Client: My target is a poly(3-hydroxyalkanoate) depolymerase from Chitinophaga: MIRELPVIKCLVFMTTTEIFRLLVINLSEIIPYAGDKEIDRSDMLSPLGADSIGRAILIEKTLEDLHLNVPRPEFHSATNLGELADLFYERYTATHTITVT

The starting design is a 94-residue minibinder: SPPKTKEEWLEEMKRVAREYREKGFDDLKDIVDEVFYLLFRGILTEEDVEDWLEYLRKKLASDDPKFTEEYRENIRGIIELFERLLEDMRRRRQ

Predicted structure:
């Protein structure tokens, strides 16, 4: 059986900005009134109205959207949405890495 | 003793998370509540619990001067909670 060469992912990756927008979309679905606010990278989940359960839902939905299967504790250190987006970006690019041969 | 039911585990985790909120350990509350959520949805895996145990053990072993002994005691409590959860999950798999 001939195995395919290492998987070469799409040349177009989601940027940190696009992942941040995804987080905002997912957050708006979890907390209906969050979409009425101007949300930026420095915003923290708790002041936006997301408790610990809301945080868990947001992370789970975003993992699903990005097709990520990574250790969940890797997202625990994020203190704001921008840091969370950056952590998702790191794992997204690592998981969907273009293998250079 | 017999493994706890799903409902018993969810009640225990809710109680523990409430205690952490009251103590001001919001980061520990977040950890317990994430595992609570995954269990509630029926999507919690043994790997998820093992990953959190690894994280917590590393955290407990650190020399971070900001960690009080009370904080360390609560990390140990979560480790024990998750170890029992993992043991129950492994038993149910048989």
């Amino acid at each position: 059986m001939i195995r395919e060469l290492p998987v070469i992912k799409c040349l177009v990756f989601m940027t940190t900005t696009e992942i941040f927008r995804l987080l905002v979309i997912n957050l708006s679905e979890i907390i209906p009134y969050a979409g009425d606010k101007e949300i930026d990278r420095s915003d923290m989940l708790s002041p936006l109205g997301a408790d610990s359960i809301g945080r868990a839902i947001l992370i789970e939905k975003t993992l699903e959207d990005l097709h990520l299967n990574v250790p969940r504790p890797e997202f625990h250190s994020a203190t704001n949405l921008g840091e969370l987006a950056d952590l998702f970006y790191e794992r997204y690019t690592a998981t969907h890495t273009i293998t250079v041969t | 003793s017999p493994p706890k039911t799903k409902e018993e585990w969810l009640e225990e985790m809710k109680r523990v998370a409430r205690e952490y909120r009251e103590k001001g350990f919001d980061d520990l509350k977040d950890i317990v509540d994430e595992v609570f959520y995954l269990l509630f949805r029926g999507i919690l895996t043994e790997e998820d619990v093992e990953d959190w145990l690894e994280y917590l053990r590393k955290k407990l072993a650190s020399d971070d001067p900001k960690f009080t002994e009370e904080y360390r005691e609560n990390i140990r409590g979560i480790i024990e909670l998750f170890e029992r959860l993992l043991e129950d999950m492994r038993r149910r798999r048989q």

How does it sit on the target?

Consultant: Its second and third helices lie against a mostly helical patch. From helix 2, K29 and D30 hydrogen bond to target S52, while F36 and Y37 cover a nonpolar stretch formed by target I53, A56 and I57. Binder E34 and D48 form salt bridges with target R72, and binder L38 and W52 rest against it. From helix 3, D51, W52 and Y55 spread over target P71, P73 and H76. All structures and binding changes here are computed predictions, not measurements.

Client: Should I expect E34M with Y37F to leave binding intact, or change it?

Consultant: Change it, much for the worse, by the prediction. Binder M34 still touches target A56 and reaches I59, but gives up the salt bridge to R72. Binder F37, lacking the hydroxyl, keeps target A56 and I57 and trades I53 for E60. Losing the charge pair is a plausible cause, though this round cannot separate the replacements. The starting design remains the current lead.

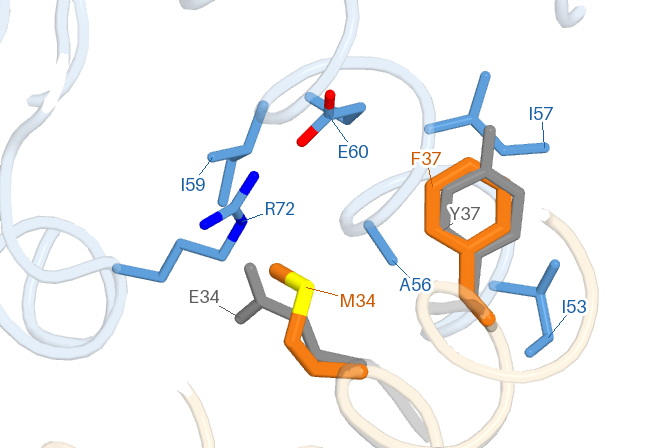
E34M and Y37F, with old side chains in gray, new ones in orange, and target residues including A56, I57 and R72 in blue. Only one of the repeated predictions is pictured each time, with dashes for its possible hydrogen bonds; the text goes by what most predictions agree on, which may be fewer bonds.

Client: What is the expected outcome of Y37I relative to the current lead?

Consultant: Binding is likely impaired. Isoleucine still meets target I53 and I57 but no longer reaches A56. A short, branched side chain probably covers this surface less well than a broad ring, so being nonpolar seems insufficient.

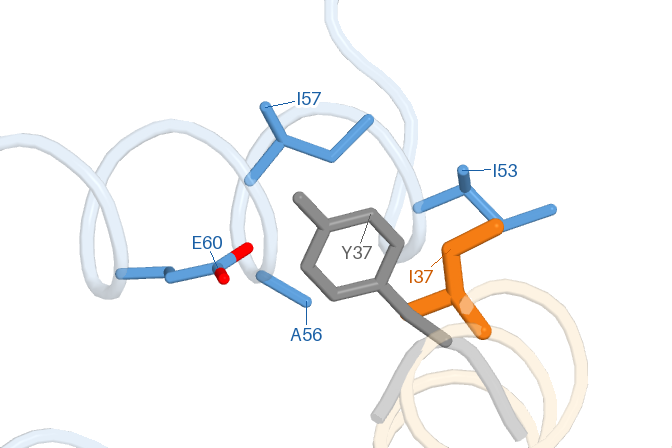
Y37I beside target I53, A56, I57 and E60.

Client: Could E34V with L38M cost the binder some of its grip?

Consultant: Yes, the predicted grip loosens sharply. Binder V34 retains only target A56, losing the salt bridge to R72, while M38 lies against that arginine as the leucine does. Nearby, binder Y37 loses target A56 and binder W52 loses R72. The disturbance seems to spread to the neighbors, and either replacement could contribute.

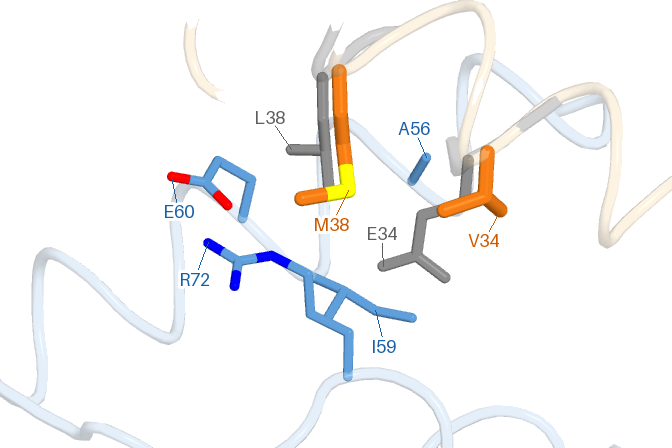
E34V and L38M with target A56, I59, E60 and R72.

Client: If D51E were made, would binding suffer?

Consultant: Yes, it is predicted to suffer badly. Glutamate keeps the charge and the contacts with target P71 and P73, and binder Y37 even gains a hydrogen bond to target E60. The contacts do not explain the drop. Perhaps the extra methylene fits poorly beside the rigid prolines.

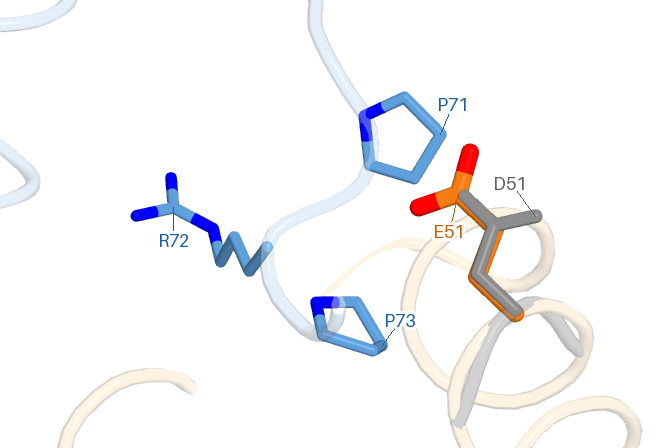
D51E next to target P71, R72 and P73.

Client: Would D30W with Y37H leave binding intact, or change it?

Consultant: Change it, with a large predicted loss. The variant cannot be placed reliably on the target, so its new contacts are unknown. Bulky tryptophan replaces a hydrogen bond partner of target S52, and a smaller, more polar ring replaces the tyrosine over target I53, A56 and I57. Either could be harmful.

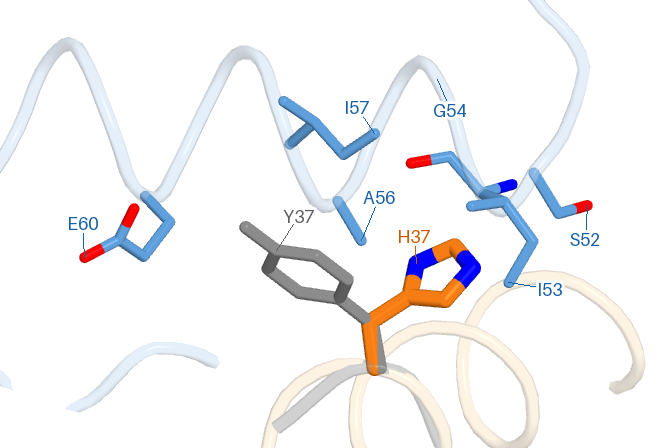
Y37H, with the variant laid onto the earlier design's pose, near target S52, I53, A56 and I57.

Client: How should D27M compare with the current lead?

Consultant: It is expected to bind less well. The backbone of binder D27 hydrogen bonds to target H76, whereas M27 simply rests against that histidine. The added nonpolar contact apparently does not repay what is lost with the aspartate.

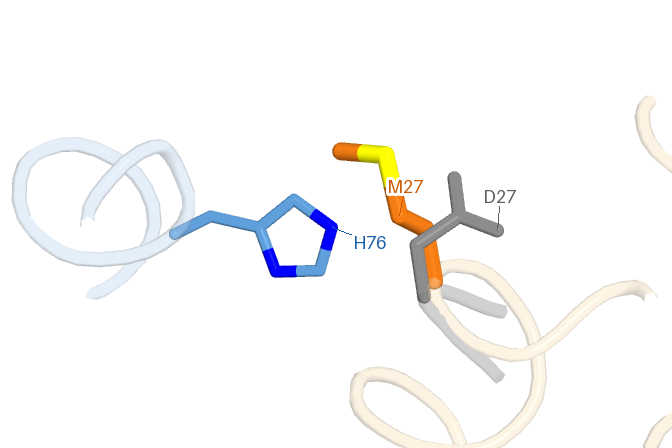
D27M beside target H76.

Client: Could K29D with F36W loosen the binder's hold?

Consultant: No, the modelled hold tightens. The partners stay the same: binder residue 29 hydrogen bonds to target S52, and residue 36 lies against target I53. Aspartate may suit the serine better than a flexible lysine, and the larger ring may cover the isoleucine more fully, but neither can be credited alone. Both are carried into the current lead.

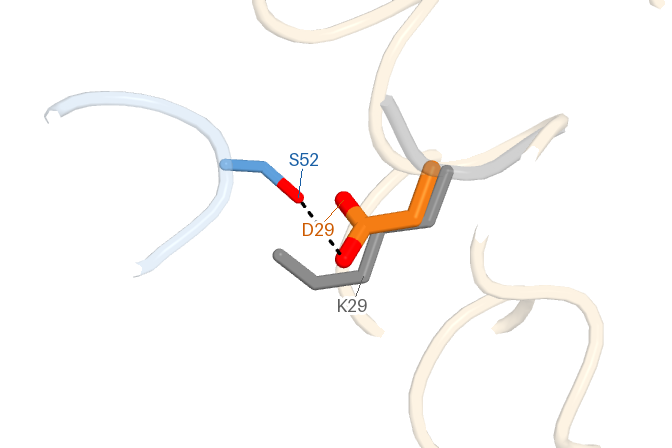
K29D beside target S52.

Client: If D33A were added, would binding suffer?

Consultant: No, predicted binding actually improves. Binder D33 touches target S52 and I53, while alanine touches only S52, and binder D30 loses its hydrogen bond to that serine. Since contacts are lost, the benefit may come from removing a charge that is costly to bury beside an isoleucine and close to other binder acids. A33 joins the current lead.

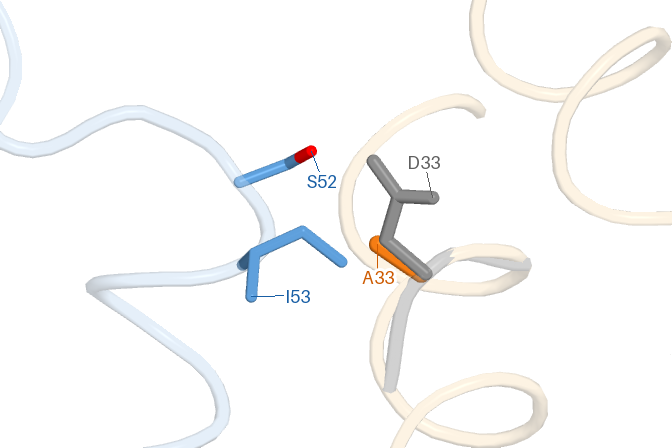
D33A with target S52 and I53.

Client: Should I expect I31E with D51Q to change binding?

Consultant: Yes, expect it to be far weaker. Binder I31 rests on target H76, but E31 finds no stable partner. Binder Q51 leaves target P71 and P73 and only grazes R72. The whole binder shifts, and its loop residue I43 comes away from target E60. Both original residues may help set its position, though their effects are mixed in this round.

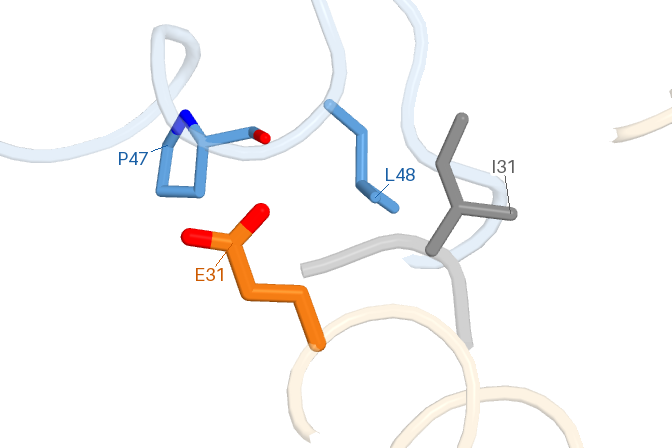
I31E, with the old binder laid onto the new pose, near target P47 and L48.

Client: What is the expected outcome of D27W with D51T?

Consultant: Binding is likely impaired. In the current lead, binder D27 only brushes target H76, whereas W27 lies against it and makes a backbone hydrogen bond. Binder E34 also gains a salt bridge to target R55. However, T51 keeps target P73 without P71, and binder I43 loses target E60. Those losses may outweigh the gains.

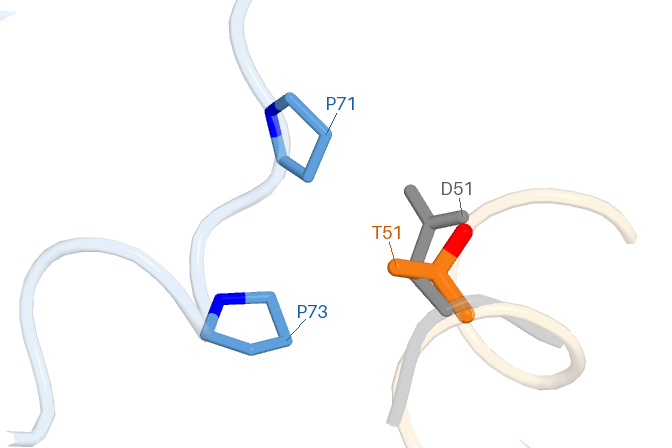
D51T beside target P71 and P73.

Client: Could L38A cost the binder some of its grip?

Consultant: Yes, a great deal of its predicted grip, and no dependable bound arrangement emerges. Binder L38 lies against target R72, whose long side chain offers nonpolar surface as well as charge. Alanine is probably too short to supply that support. As a lone replacement, it points directly to the leucine's importance.

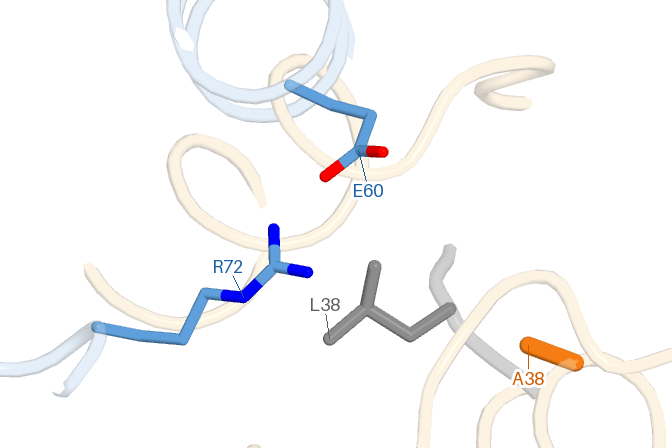
L38A, with the variant laid onto the earlier design's pose, near target E60 and R72.

Client: If Y37G were made, would binding suffer?

Consultant: Yes, severely, according to the prediction. In the current lead, binder Y37 spans target A56, I57 and E60, and with glycine the binder's placement becomes uncertain. Glycine removes the whole side chain and also tends to destabilize helices, so both effects may be at work.

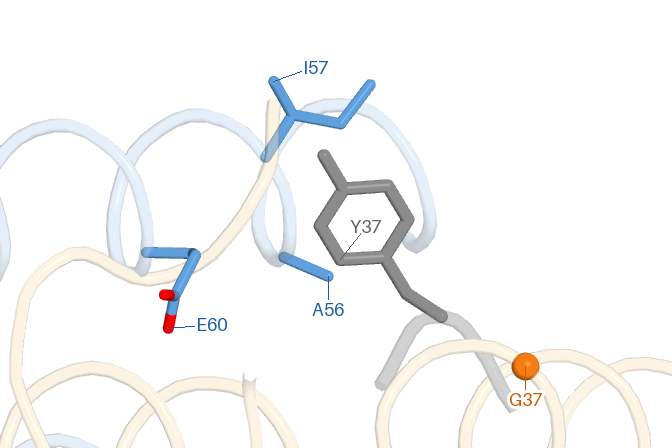
Y37G, with the variant laid onto the earlier design's pose, facing target A56, I57 and E60.

Client: Would I31N with L38D leave binding intact, or change it?

Consultant: Change it, and the forecast is far worse. Polar side chains replace the nonpolar ones that meet target H76 and R72, and no trustworthy complex results. An aspartate near an arginine might suggest a salt bridge, but nothing here supports one. Lost nonpolar contact at either position is a reasonable reading.

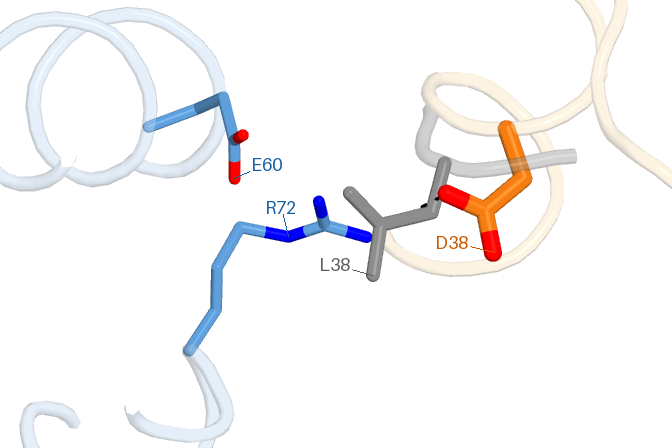
L38D with target E60 and R72.

Client: How should Y37G with I43P compare with the current lead?

Consultant: Binding is likely much weaker, with no clear docking position. Besides losing the tyrosine ring, the binder exchanges the loop isoleucine that touches target E60 for a proline, which restricts the backbone. Y37G is already very damaging alone, so this round says little about I43P.

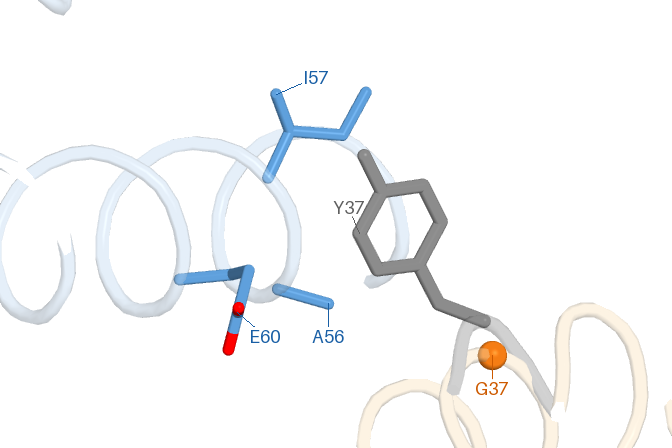
Y37G, with this variant laid onto the earlier design's pose, beside target A56, I57 and E60.

Client: Could A33S loosen the grip?

Consultant: No, the predicted grip stays about as before. Serine touches target S52 as alanine does, and binder D30 regains its hydrogen bond to S52 without evident benefit. The position seems to accept a small, uncharged side chain, polar or not. The current lead keeps A33.

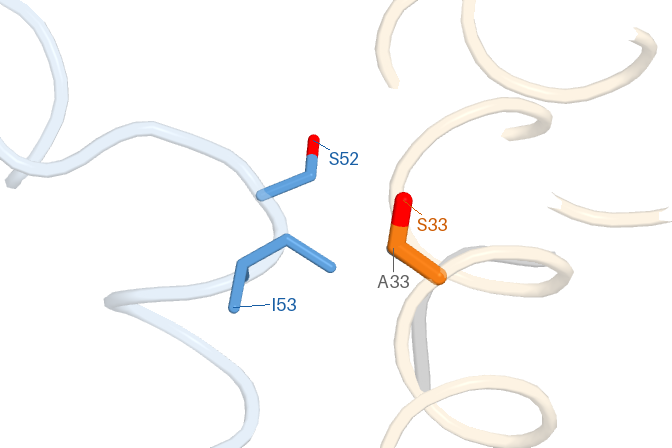
A33S with target S52 and I53.

Client: If E34D were made, would binding suffer?

Consultant: No, it is expected to improve. In the current lead, binder E34 touches target A56 but no longer pairs with R72. The shorter D34 sits against R72 and forms a salt bridge, while binder D48 loses its own bridge to that arginine. Aspartate may hold the charge in a better place with less flexibility. D34 is carried forward.

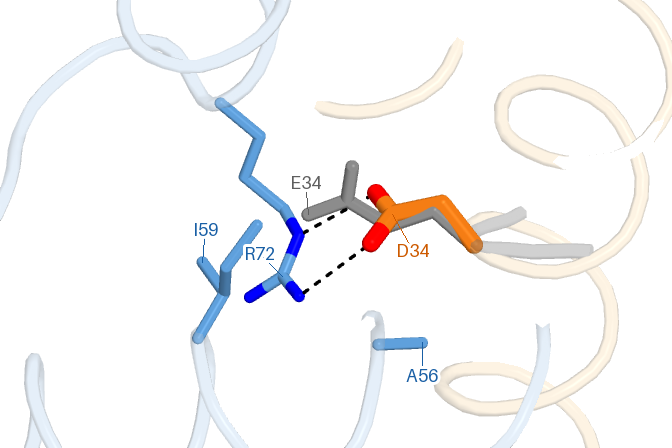
E34D with target A56, I59 and R72.

Client: Should I expect I31L with A33Q to leave binding intact?

Consultant: No, expect a large loss, with the bound position unresolved. In the current lead, binder I31 meets target H76, and A33 fits against target S52 and I53. Glutamine may crowd that spot, or leucine's different branching may fit the histidine poorly. Neither replacement is kept.

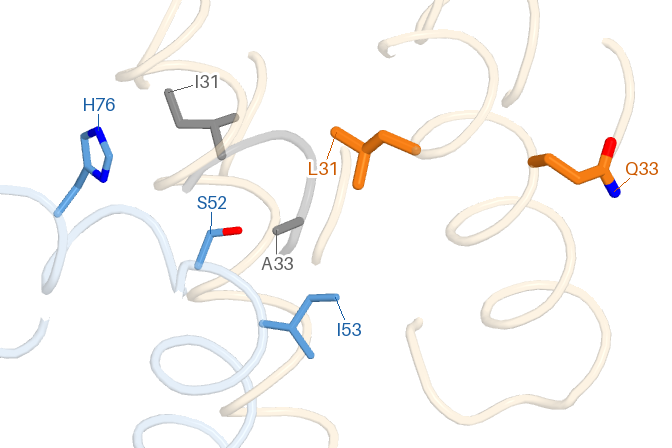
I31L and A33Q, with the variant laid onto the earlier design's pose, near target S52, I53 and H76.

Client: Which design comes out best overall?

Consultant: The one carrying K29D, D33A, E34D and F36W: SPPKTKEEWLEEMKRVAREYREKGFDDLDDIVADVWYLLFRGILTEEDVEDWLEYLRKKLASDDPKFTEEYRENIRGIIELFERLLEDMRRRRQ

It is predicted to bind far better than the starting design, and its interface is modelled with confidence. In it, binder D30 forms a salt bridge with target R55, and binder R41 pairs with target E64 instead of its original partner, E60.

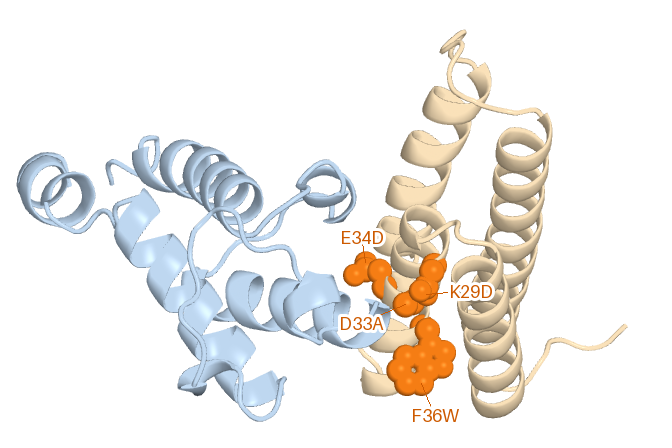
The whole final complex, with the target in pale blue, the binder in pale orange, and side chains that differ from the start as orange spheres.

Client: So what does this target want from a binder?

Consultant: The predictions favor nonpolar contacts edged by short acids. On the binder, that means tyrosine at 37 over target A56, I57 and E60, and leucine at 38 with aspartate at 34 against target R72. Position 33 does best small and uncharged, and 51 as aspartate beside target P71 and P73. Aspartate at 29 for target S52 and tryptophan at 36 for target I53 are favored as a pair, and the case for isoleucine at 31 also rests on paired replacements. Binder W52 and Y55 cover target P73 and H76, but no round varies them.

The predictions argue against shrinking binder 37 or 38, lengthening 51 or putting methionine at 27, and less directly against removing the acid at 34 or placing a long side chain at 33. Length deserves as much attention as charge: aspartate is favored over glutamate at both 34 and 51.